Biochemist: Which surface of the target does this binder cover? Here are the sequences.

Target, a DUF4258 domain-containing protein from Planctomycetia: MMPYFTFLWTPENEQHIAEHGITKEEFEEVVMNPGERATSRSTGLPAVFGETSTGKFIFCVYEPLDDLMVLPVTAYEVE

Starting design, a 68-residue minibinder: DEEGLSPEERAARQRRNVRELYQRLLRGEPPSPEVFRYFMSSPENAPLYLQIAQSAEGRLRQMARAAQ

This is the structural model for those sequences.
């Protein structure tokens, strides 16, 4: 079942993720329709891998604030 | 207040304060004095407080609709 999330985008996390070449839309797409679940080693936070509709394979890290609200943390393209 | 913190430590501090503010407001509680000070001690953080409060309010309205 595909999770439904609402995302808390701040200027700081939006800019941080954009510096890695990833848009808000790409981040949201992968978190809502992930390929594989993981855990970030550096933060211990939940993470997911997935392919964007734009052809990128990315790793997304987020902090759940409640059962539907997500705080984006970082993302980057994986090889 | 953020002196001597690495970029990663500053980000982690912001995440903790954002999470605590959001979650307390969702429970109908005011922020702790420490969390309130974090947001109000810096001009760049004060607008973020309002954004988080608006997000919590929107989530509460969503939850109230789902409960009907």
């Amino acid at each position: 079942m595909m999770p439904y999330f609402t995302f808390l985008w701040t200027p700081e996390n939006e800019q941080h993720i954009a510096e890695h070449g990833i848009t808000k839309e790409e981040f949201e797409e992968v978190v809502m329709n992930p390929g594989e679940r993981a855990t970030s080693r550096s933060t211990g936070l939940p993470a997911v891998f997935g392919e964007t509709s734009t052809g990128k394979f990315i790793f997304c890290v987020y902090e759940p604030l409640d059962d539907l609200m997500v705080l984006p943390v970082t993302a980057y393209e994986v090889e | 207040d953020e002196e001597g913190l690495s970029p990663e430590e500053r980000a982690a501090r912001q995440r903790r304060n954002v999470r605590e503010l959001y979650q307390r407001l969702l429970r109908g509680e005011p922020p702790s004095p420490e969390v309130f000070r974090y947001f109000m001690s810096s001009p760049e953080n004060a607008p973020l407080y309002l954004q988080i409060a608006q997000s919590a309010e929107g989530r509460l309205r969503q939850m109230a609709r789902a409960a009907q």

Structural biologist: It covers a hydrophobic patch on the target's strands, made of Leu8, Met69, Leu71 and Val73, along with nearby Glu63 and an acidic loop from Leu65 to Leu68. The binder meets it with helices 1 and 3. Every structure and binding outcome we discuss is computed, not measured.

Biochemist: The first trial changes binder Leu26 to Phe and Arg59 to Asn. What happens?

Structural biologist: Predicted affinity is lower. Leu26, in helix 1, rests against target Asp66, while Arg59, in helix 3, forms salt bridges with target Asp66 and Asp67. The variant has no reliable pose. Losing the positive charge beside an acidic loop is a plausible cause, but either mutation could be responsible.

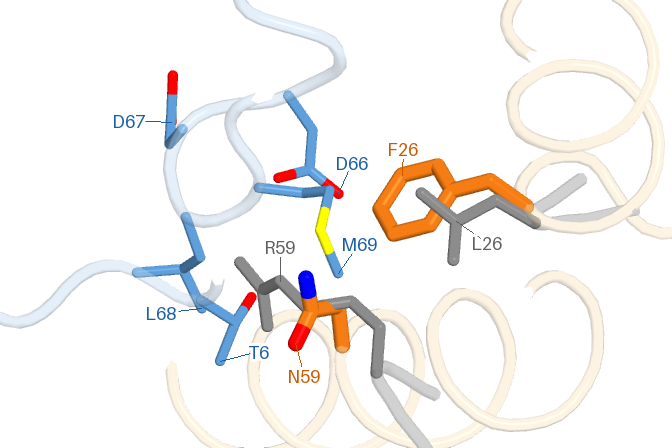
Binder Leu26 to Phe and Arg59 to Asn, with old side chains gray, new ones orange, and target residues including Asp66, Asp67 and Leu68 blue. Dashes in these pictures mark polar contacts in a single prediction; only those that persist from model to model count as bonds in the text.

Biochemist: What about Val18 to Ile with Tyr22 to Gln, both in the binder's first helix?

Structural biologist: The pair is predicted to be very harmful. Val18 touches target Leu71, and Tyr22 lies against target Leu65, Asp66 and Met69, hydrogen bonding to that aspartate. The new contacts are uncertain, though glutamine probably cannot replace the ring's broad surface.

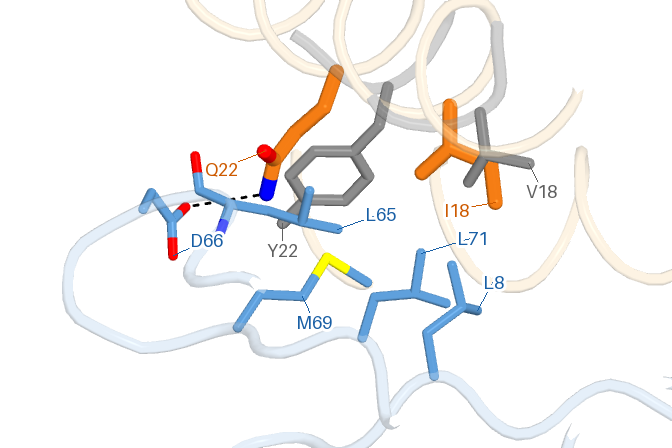
Binder Val18 to Ile and Tyr22 to Gln, with target Leu65, Asp66, Met69 and Leu71.

Biochemist: And binder Gln23 to Tyr?

Structural biologist: That lowers predicted affinity. From helix 1, Gln23 hydrogen bonds to the backbone of target Leu65. A long, rigid tyrosine may be unable to make that bond, although the variant cannot be placed with confidence.

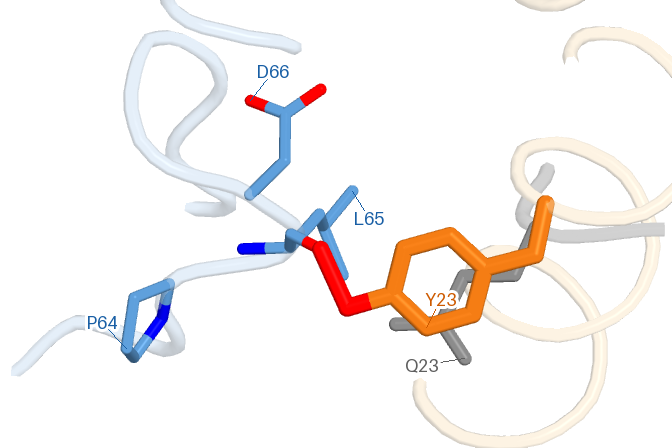
Binder Gln23 to Tyr, with target Pro64, Leu65 and Asp66.

Biochemist: How does binder Arg15 to Gln fare?

Structural biologist: It is predicted to be harmful. This helix 1 arginine pairs with target Glu63 and lies across target Leu71 and Val73. Shorter, neutral glutamine would give up the charge pairing and perhaps some packing, but its position is unresolved.

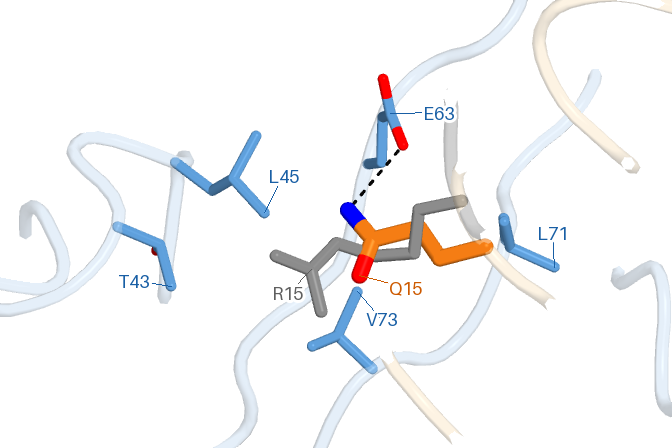
Binder Arg15 to Gln, with target Glu63, Leu71 and Val73.

Biochemist: What does binder Tyr22 to Phe do?

Structural biologist: Predicted affinity is lower, so the starting design stays. Phenylalanine keeps the ring but lacks the hydroxyl that bonds to target Asp66. That suggests the hydrogen bond matters, though there is no dependable pose to confirm it.

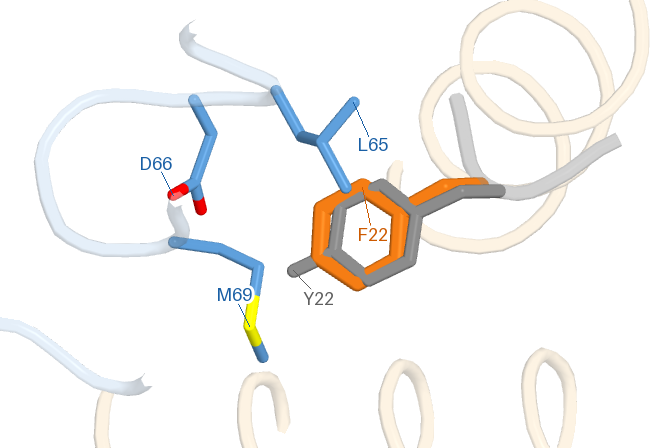
Binder Tyr22 to Phe, with target Leu65, Asp66 and Met69.

Biochemist: And Ser55 to Lys, in the binder's third helix?

Structural biologist: Predicted affinity is higher, making this the best design so far. Serine only grazes target Leu8 and Met69. Lysine lies against that methionine and hydrogen bonds to the backbone of target Phe7. Its length seems to suit the spot, with a hydrocarbon stem for packing and an amino tip that reaches the strand.

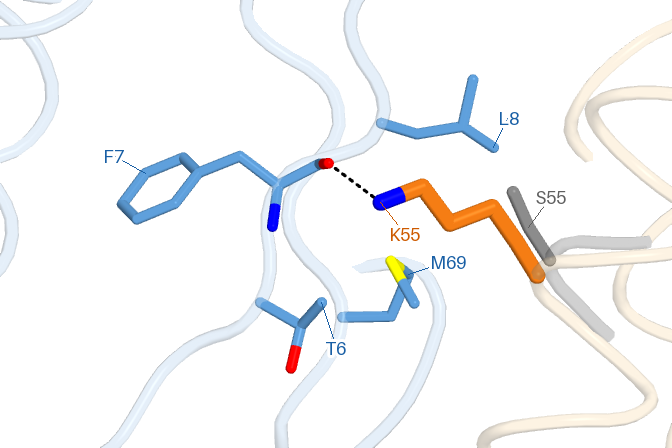
Binder Ser55 to Lys, with target Phe7, Leu8 and Met69.

Biochemist: From that design, what comes of binder Gln14 to Tyr with Lys55 to Phe?

Structural biologist: Together they are predicted to be harmful. In helix 1, Gln14 hardly reaches target Thr10 and Glu12, whereas tyrosine hydrogen bonds to the former and contacts the latter. Phe55 covers target Thr6, Phe7, Leu8 and Met69 but loses the backbone bond. Binder Arg59 gains contact with target Met69, while binder Leu26 and Ile52 lose their packing. The losses apparently outweigh the gains.

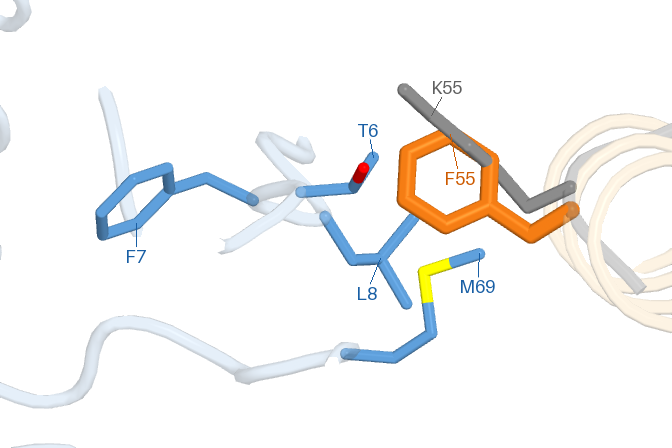
Binder Lys55 to Phe, with target Thr6, Phe7, Leu8 and Met69.

Biochemist: What about binder Arg15 to Val with Tyr22 to Phe?

Structural biologist: Predicted affinity is much lower. In the best design so far, Arg15 lies over target Leu71 and Val73, now without its salt bridge, and Tyr22 still bonds to target Asp66. Shortening one side chain may compound removing the other's hydroxyl, but no trustworthy pose emerges.

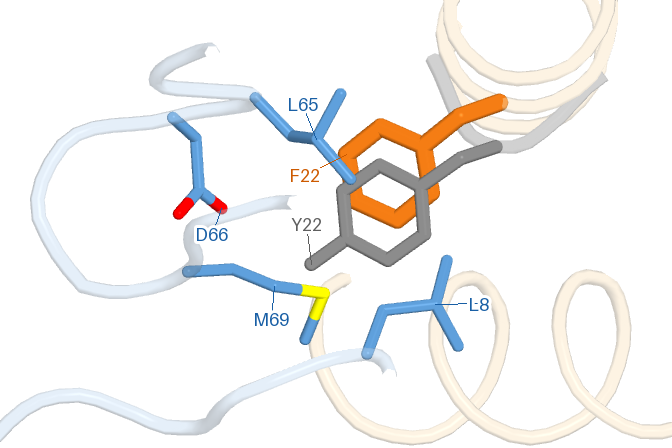
Binder Tyr22 to Phe, with target Leu8, Leu65, Asp66 and Met69.

Biochemist: And binder Lys55 to Tyr on its own?

Structural biologist: It is predicted to be harmful, so Lys55 stays. Tyrosine contacts target Leu8 and Met69 without bonding to the backbone of target Phe7, and binder Leu26 loses touch with target Asp66. As with phenylalanine, aromatic packing seems a poor exchange for lysine's hydrogen bond.

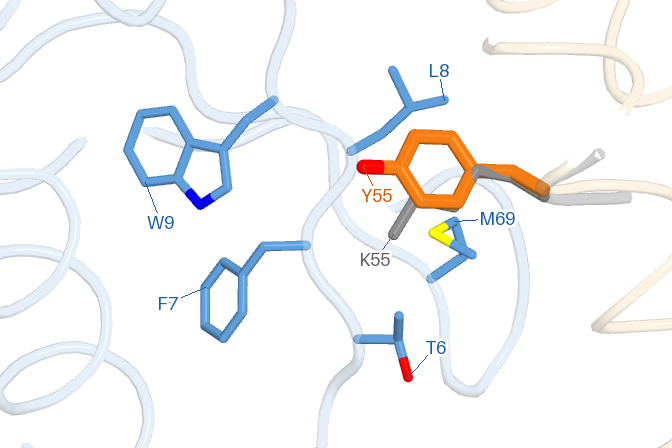
Binder Lys55 to Tyr, with target Phe7, Leu8 and Met69.

Biochemist: How does binder Gln51 to Leu turn out?

Structural biologist: It is predicted to be helpful and is carried forward. The helix 3 glutamine hydrogen bonds to the backbone of target Trp9, while leucine merely brushes target Leu8 and Trp9. Those contacts don't explain the gain. Leucine may favor the helix or cost less to shield from water.

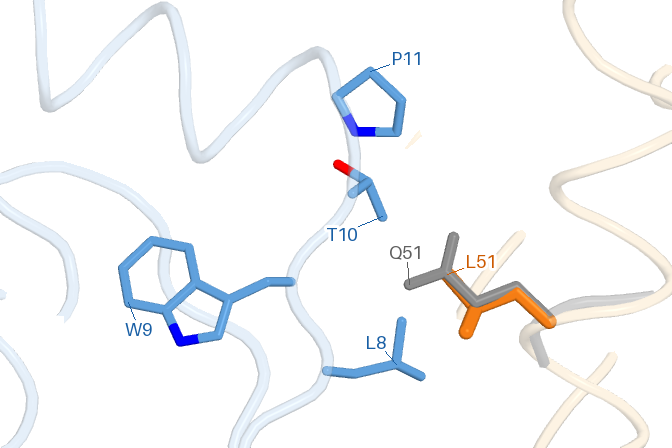
Binder Gln51 to Leu, with target Leu8, Trp9 and Thr10.

Biochemist: What follows from binder Ala46 to Arg?

Structural biologist: Predicted affinity is about the same, and the mutation is not kept. Neither side chain makes a lasting contact with the target from this part of helix 3, so the added charge seems to find no partner.

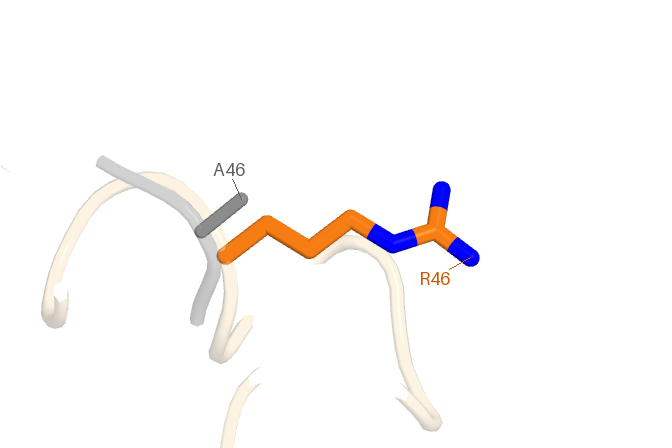
Binder Ala46 to Arg, with no target residue near enough to draw.

Biochemist: And binder Tyr22 to Trp?

Structural biologist: Predicted affinity is far lower. Tryptophan still lies against target Leu65, Asp66 and Met69, but the hydrogen bond is gone, and binder Arg59 no longer packs against that aspartate. New contacts elsewhere, including a bond from binder Gln14 to target Glu12, do not compensate. The site appears to want both a ring and a well-placed hydroxyl.

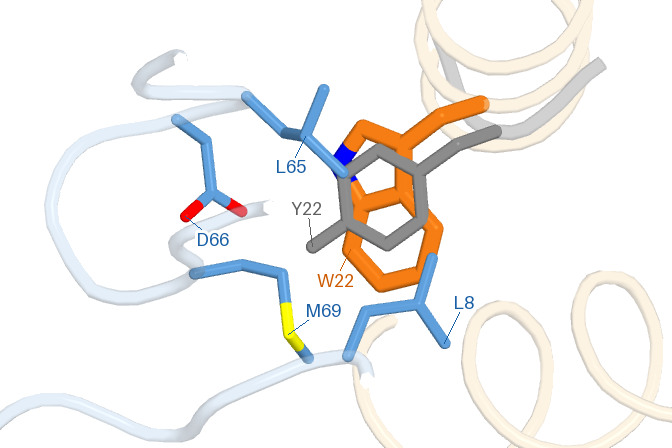
Binder Tyr22 to Trp, with target Leu65, Asp66 and Met69.

Biochemist: The next trial combines binder Ala11 to Val with Arg59 to Ile. What is the result?

Structural biologist: The combination is predicted to be very harmful. Ala11, in helix 1, only skims target Glu12, whereas Arg59 pairs with target Asp66 and Asp67 and leans on target Leu68. The variant's placement is uncertain. I suspect the lost charge again, though this trial does not isolate it.

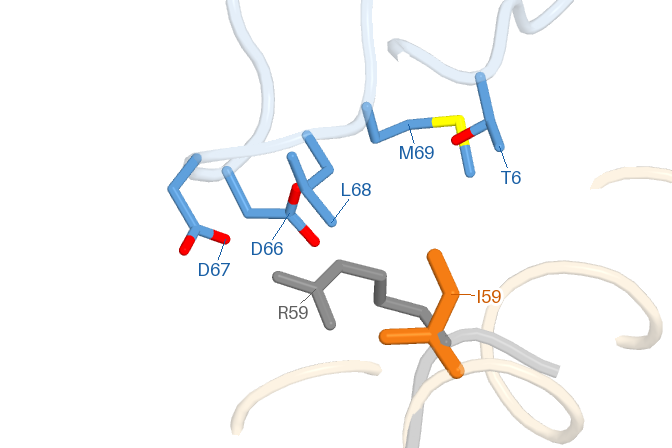
Binder Arg59 to Ile, overlaid on the earlier design's pose, with target Asp66, Asp67 and Leu68.

Biochemist: What about binder Tyr22 to Arg?

Structural biologist: That gives much lower predicted affinity. Arginine could in principle pair with target Asp66, but no convincing pose results. A flexible, charged chain is probably a poor substitute for a ring against target Leu65 and Met69.

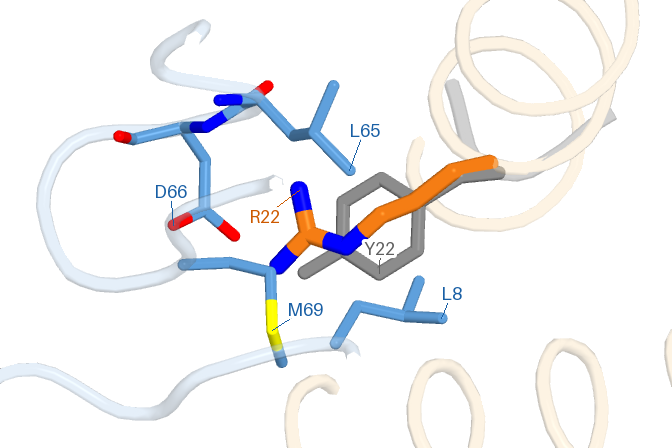
Binder Tyr22 to Arg, overlaid on the earlier design's pose, with target Leu65, Asp66 and Met69.

Biochemist: And binder Arg15 to Val with Arg19 to Tyr?

Structural biologist: They are predicted to be strongly harmful. Val15 keeps contact with target Leu71 and Val73 and also touches target Glu63. One turn along helix 1, Tyr19 meets target Glu63 and Leu65 but lacks arginine's salt bridge to the glutamate. Binder Leu26, Ile52 and Arg59 all lose packing contacts, so the cost may be spread across the interface.

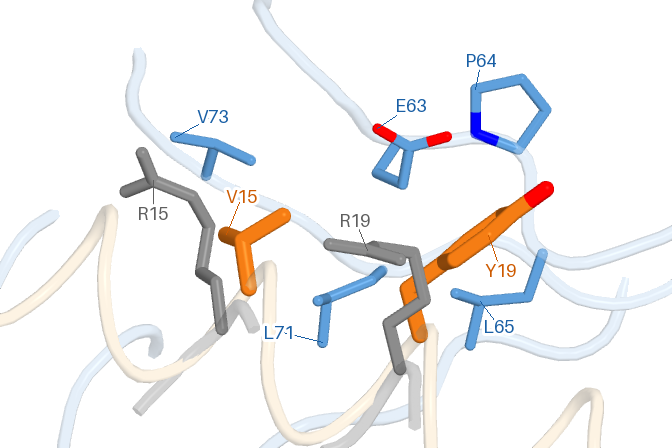
Binder Arg15 to Val and Arg19 to Tyr, with target Glu63, Leu65, Leu71 and Val73.

Biochemist: How do Pro47 to Ala and Ile52 to Val fare, in the binder's third helix?

Structural biologist: Predicted affinity is higher, and both enter the best design so far. Position 47 has no stable target contact before or after. Valine touches target Leu8 more lightly than isoleucine does, while binder Lys55 now settles against that leucine. Removing proline may steady the helix, or valine may make room for the lysine, but the credit cannot be assigned.

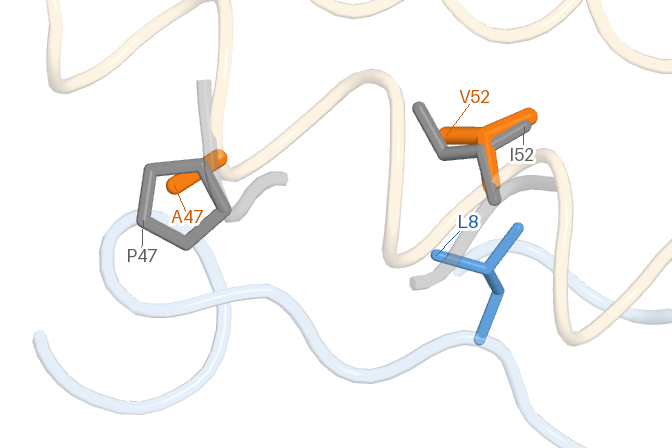
Binder Pro47 to Ala and Ile52 to Val, with target Leu8.

Biochemist: What does binder Arg19 to Ile do?

Structural biologist: It is predicted to be harmless, with no clear gain, so arginine stays. Isoleucine gives up the salt bridge to target Glu63, still contacts that residue and target Leu65, and adds target Leu71. Extra hydrophobic packing may offset the lost charge pairing.

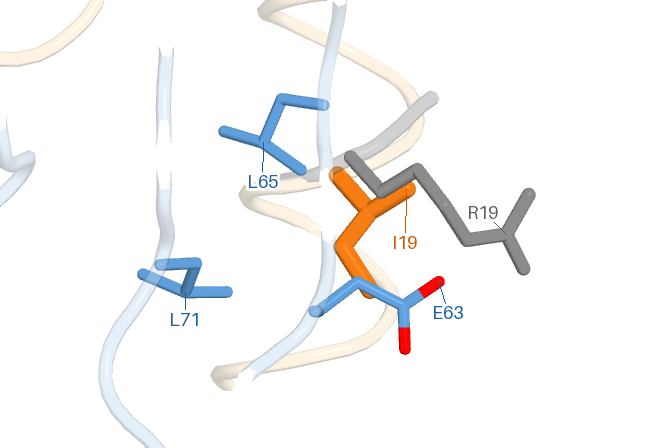
Binder Arg19 to Ile, with target Glu63, Leu65 and Leu71.

Biochemist: And binder Phe36 to Gln?

Structural biologist: Predicted affinity is essentially unchanged, and phenylalanine is retained. This position is in helix 2, where neither residue consistently touches the target.

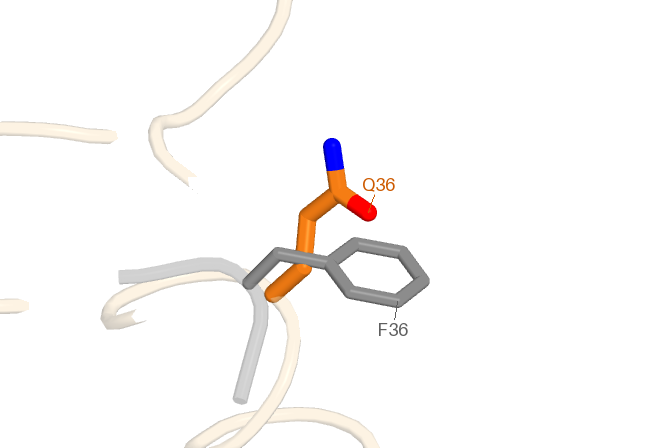
Binder Phe36 to Gln, with no target residue near enough to draw.

Biochemist: What about binder Gln23 to Glu with Leu48 to Glu?

Structural biologist: Predicted affinity is much lower. Glu23 loses the bond to the backbone of target Leu65 and scarcely meets that residue. In helix 3, Glu48 touches target Thr10 as leucine does, while binder Leu26 loses contact with target Asp66. Charged glutamate cannot donate a hydrogen bond as glutamine can, and this acidic surface may repel either new charge.

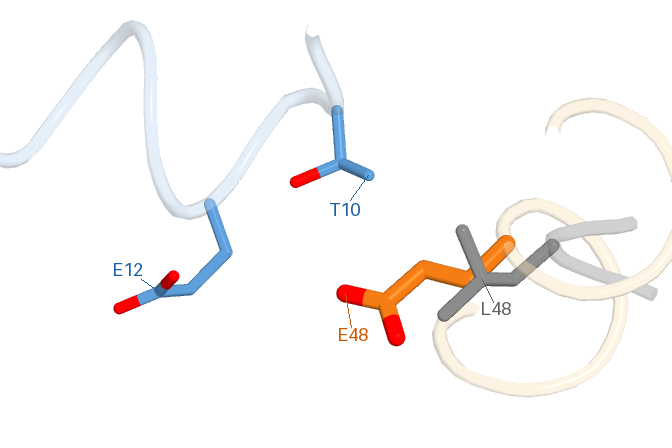
Binder Leu48 to Glu, with target Thr10 and Glu12.

Biochemist: Which design is best overall?

Structural biologist: The one carrying Pro47 to Ala, Gln51 to Leu, Ile52 to Val and Ser55 to Lys. Its predicted affinity is far higher than the starting design's, and its interface is confidently modelled, with binder Leu51 now resting on target Leu8 and Thr10.

Final design: DEEGLSPEERAARQRRNVRELYQRLLRGEPPSPEVFRYFMSSPENAALYLLVAQKAEGRLRQMARAAQ

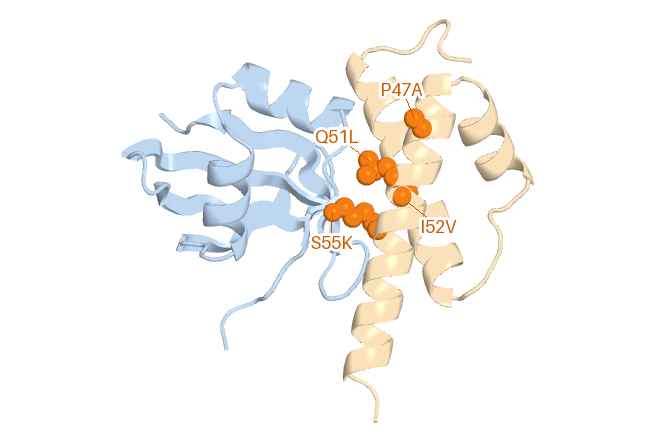
The whole final complex, with the target pale blue, the binder pale orange, and side chains that differ from the start as orange spheres.

Biochemist: So what does this target want from a binder?

Structural biologist: On binder helix 1, the predictions favor tyrosine at 22, with its ring against target Leu65 and Met69 and its hydroxyl bonded to target Asp66. They also favor glutamine at 23 to bond with the loop's backbone, and a long arginine at 15 over target Leu71 and Val73. Binder Val18 and Leu26 add packing, and position 19 accepts arginine or isoleucine.

On binder helix 3, they favor lysine at 55 to reach the backbone of target Phe7, leucine at 51, and alanine at 47 together with valine at 52. Arg59 beside the target's aspartates and Leu48 against target Thr10 look worth keeping, though both are changed only alongside other mutations.

The predictions argue against replacing binder Tyr22, shortening Arg15, putting aromatic rings at 23 or 55, or placing glutamates at 23 and 48 together. The mutations away from the interface, at 36 and 46, bring no predicted benefit.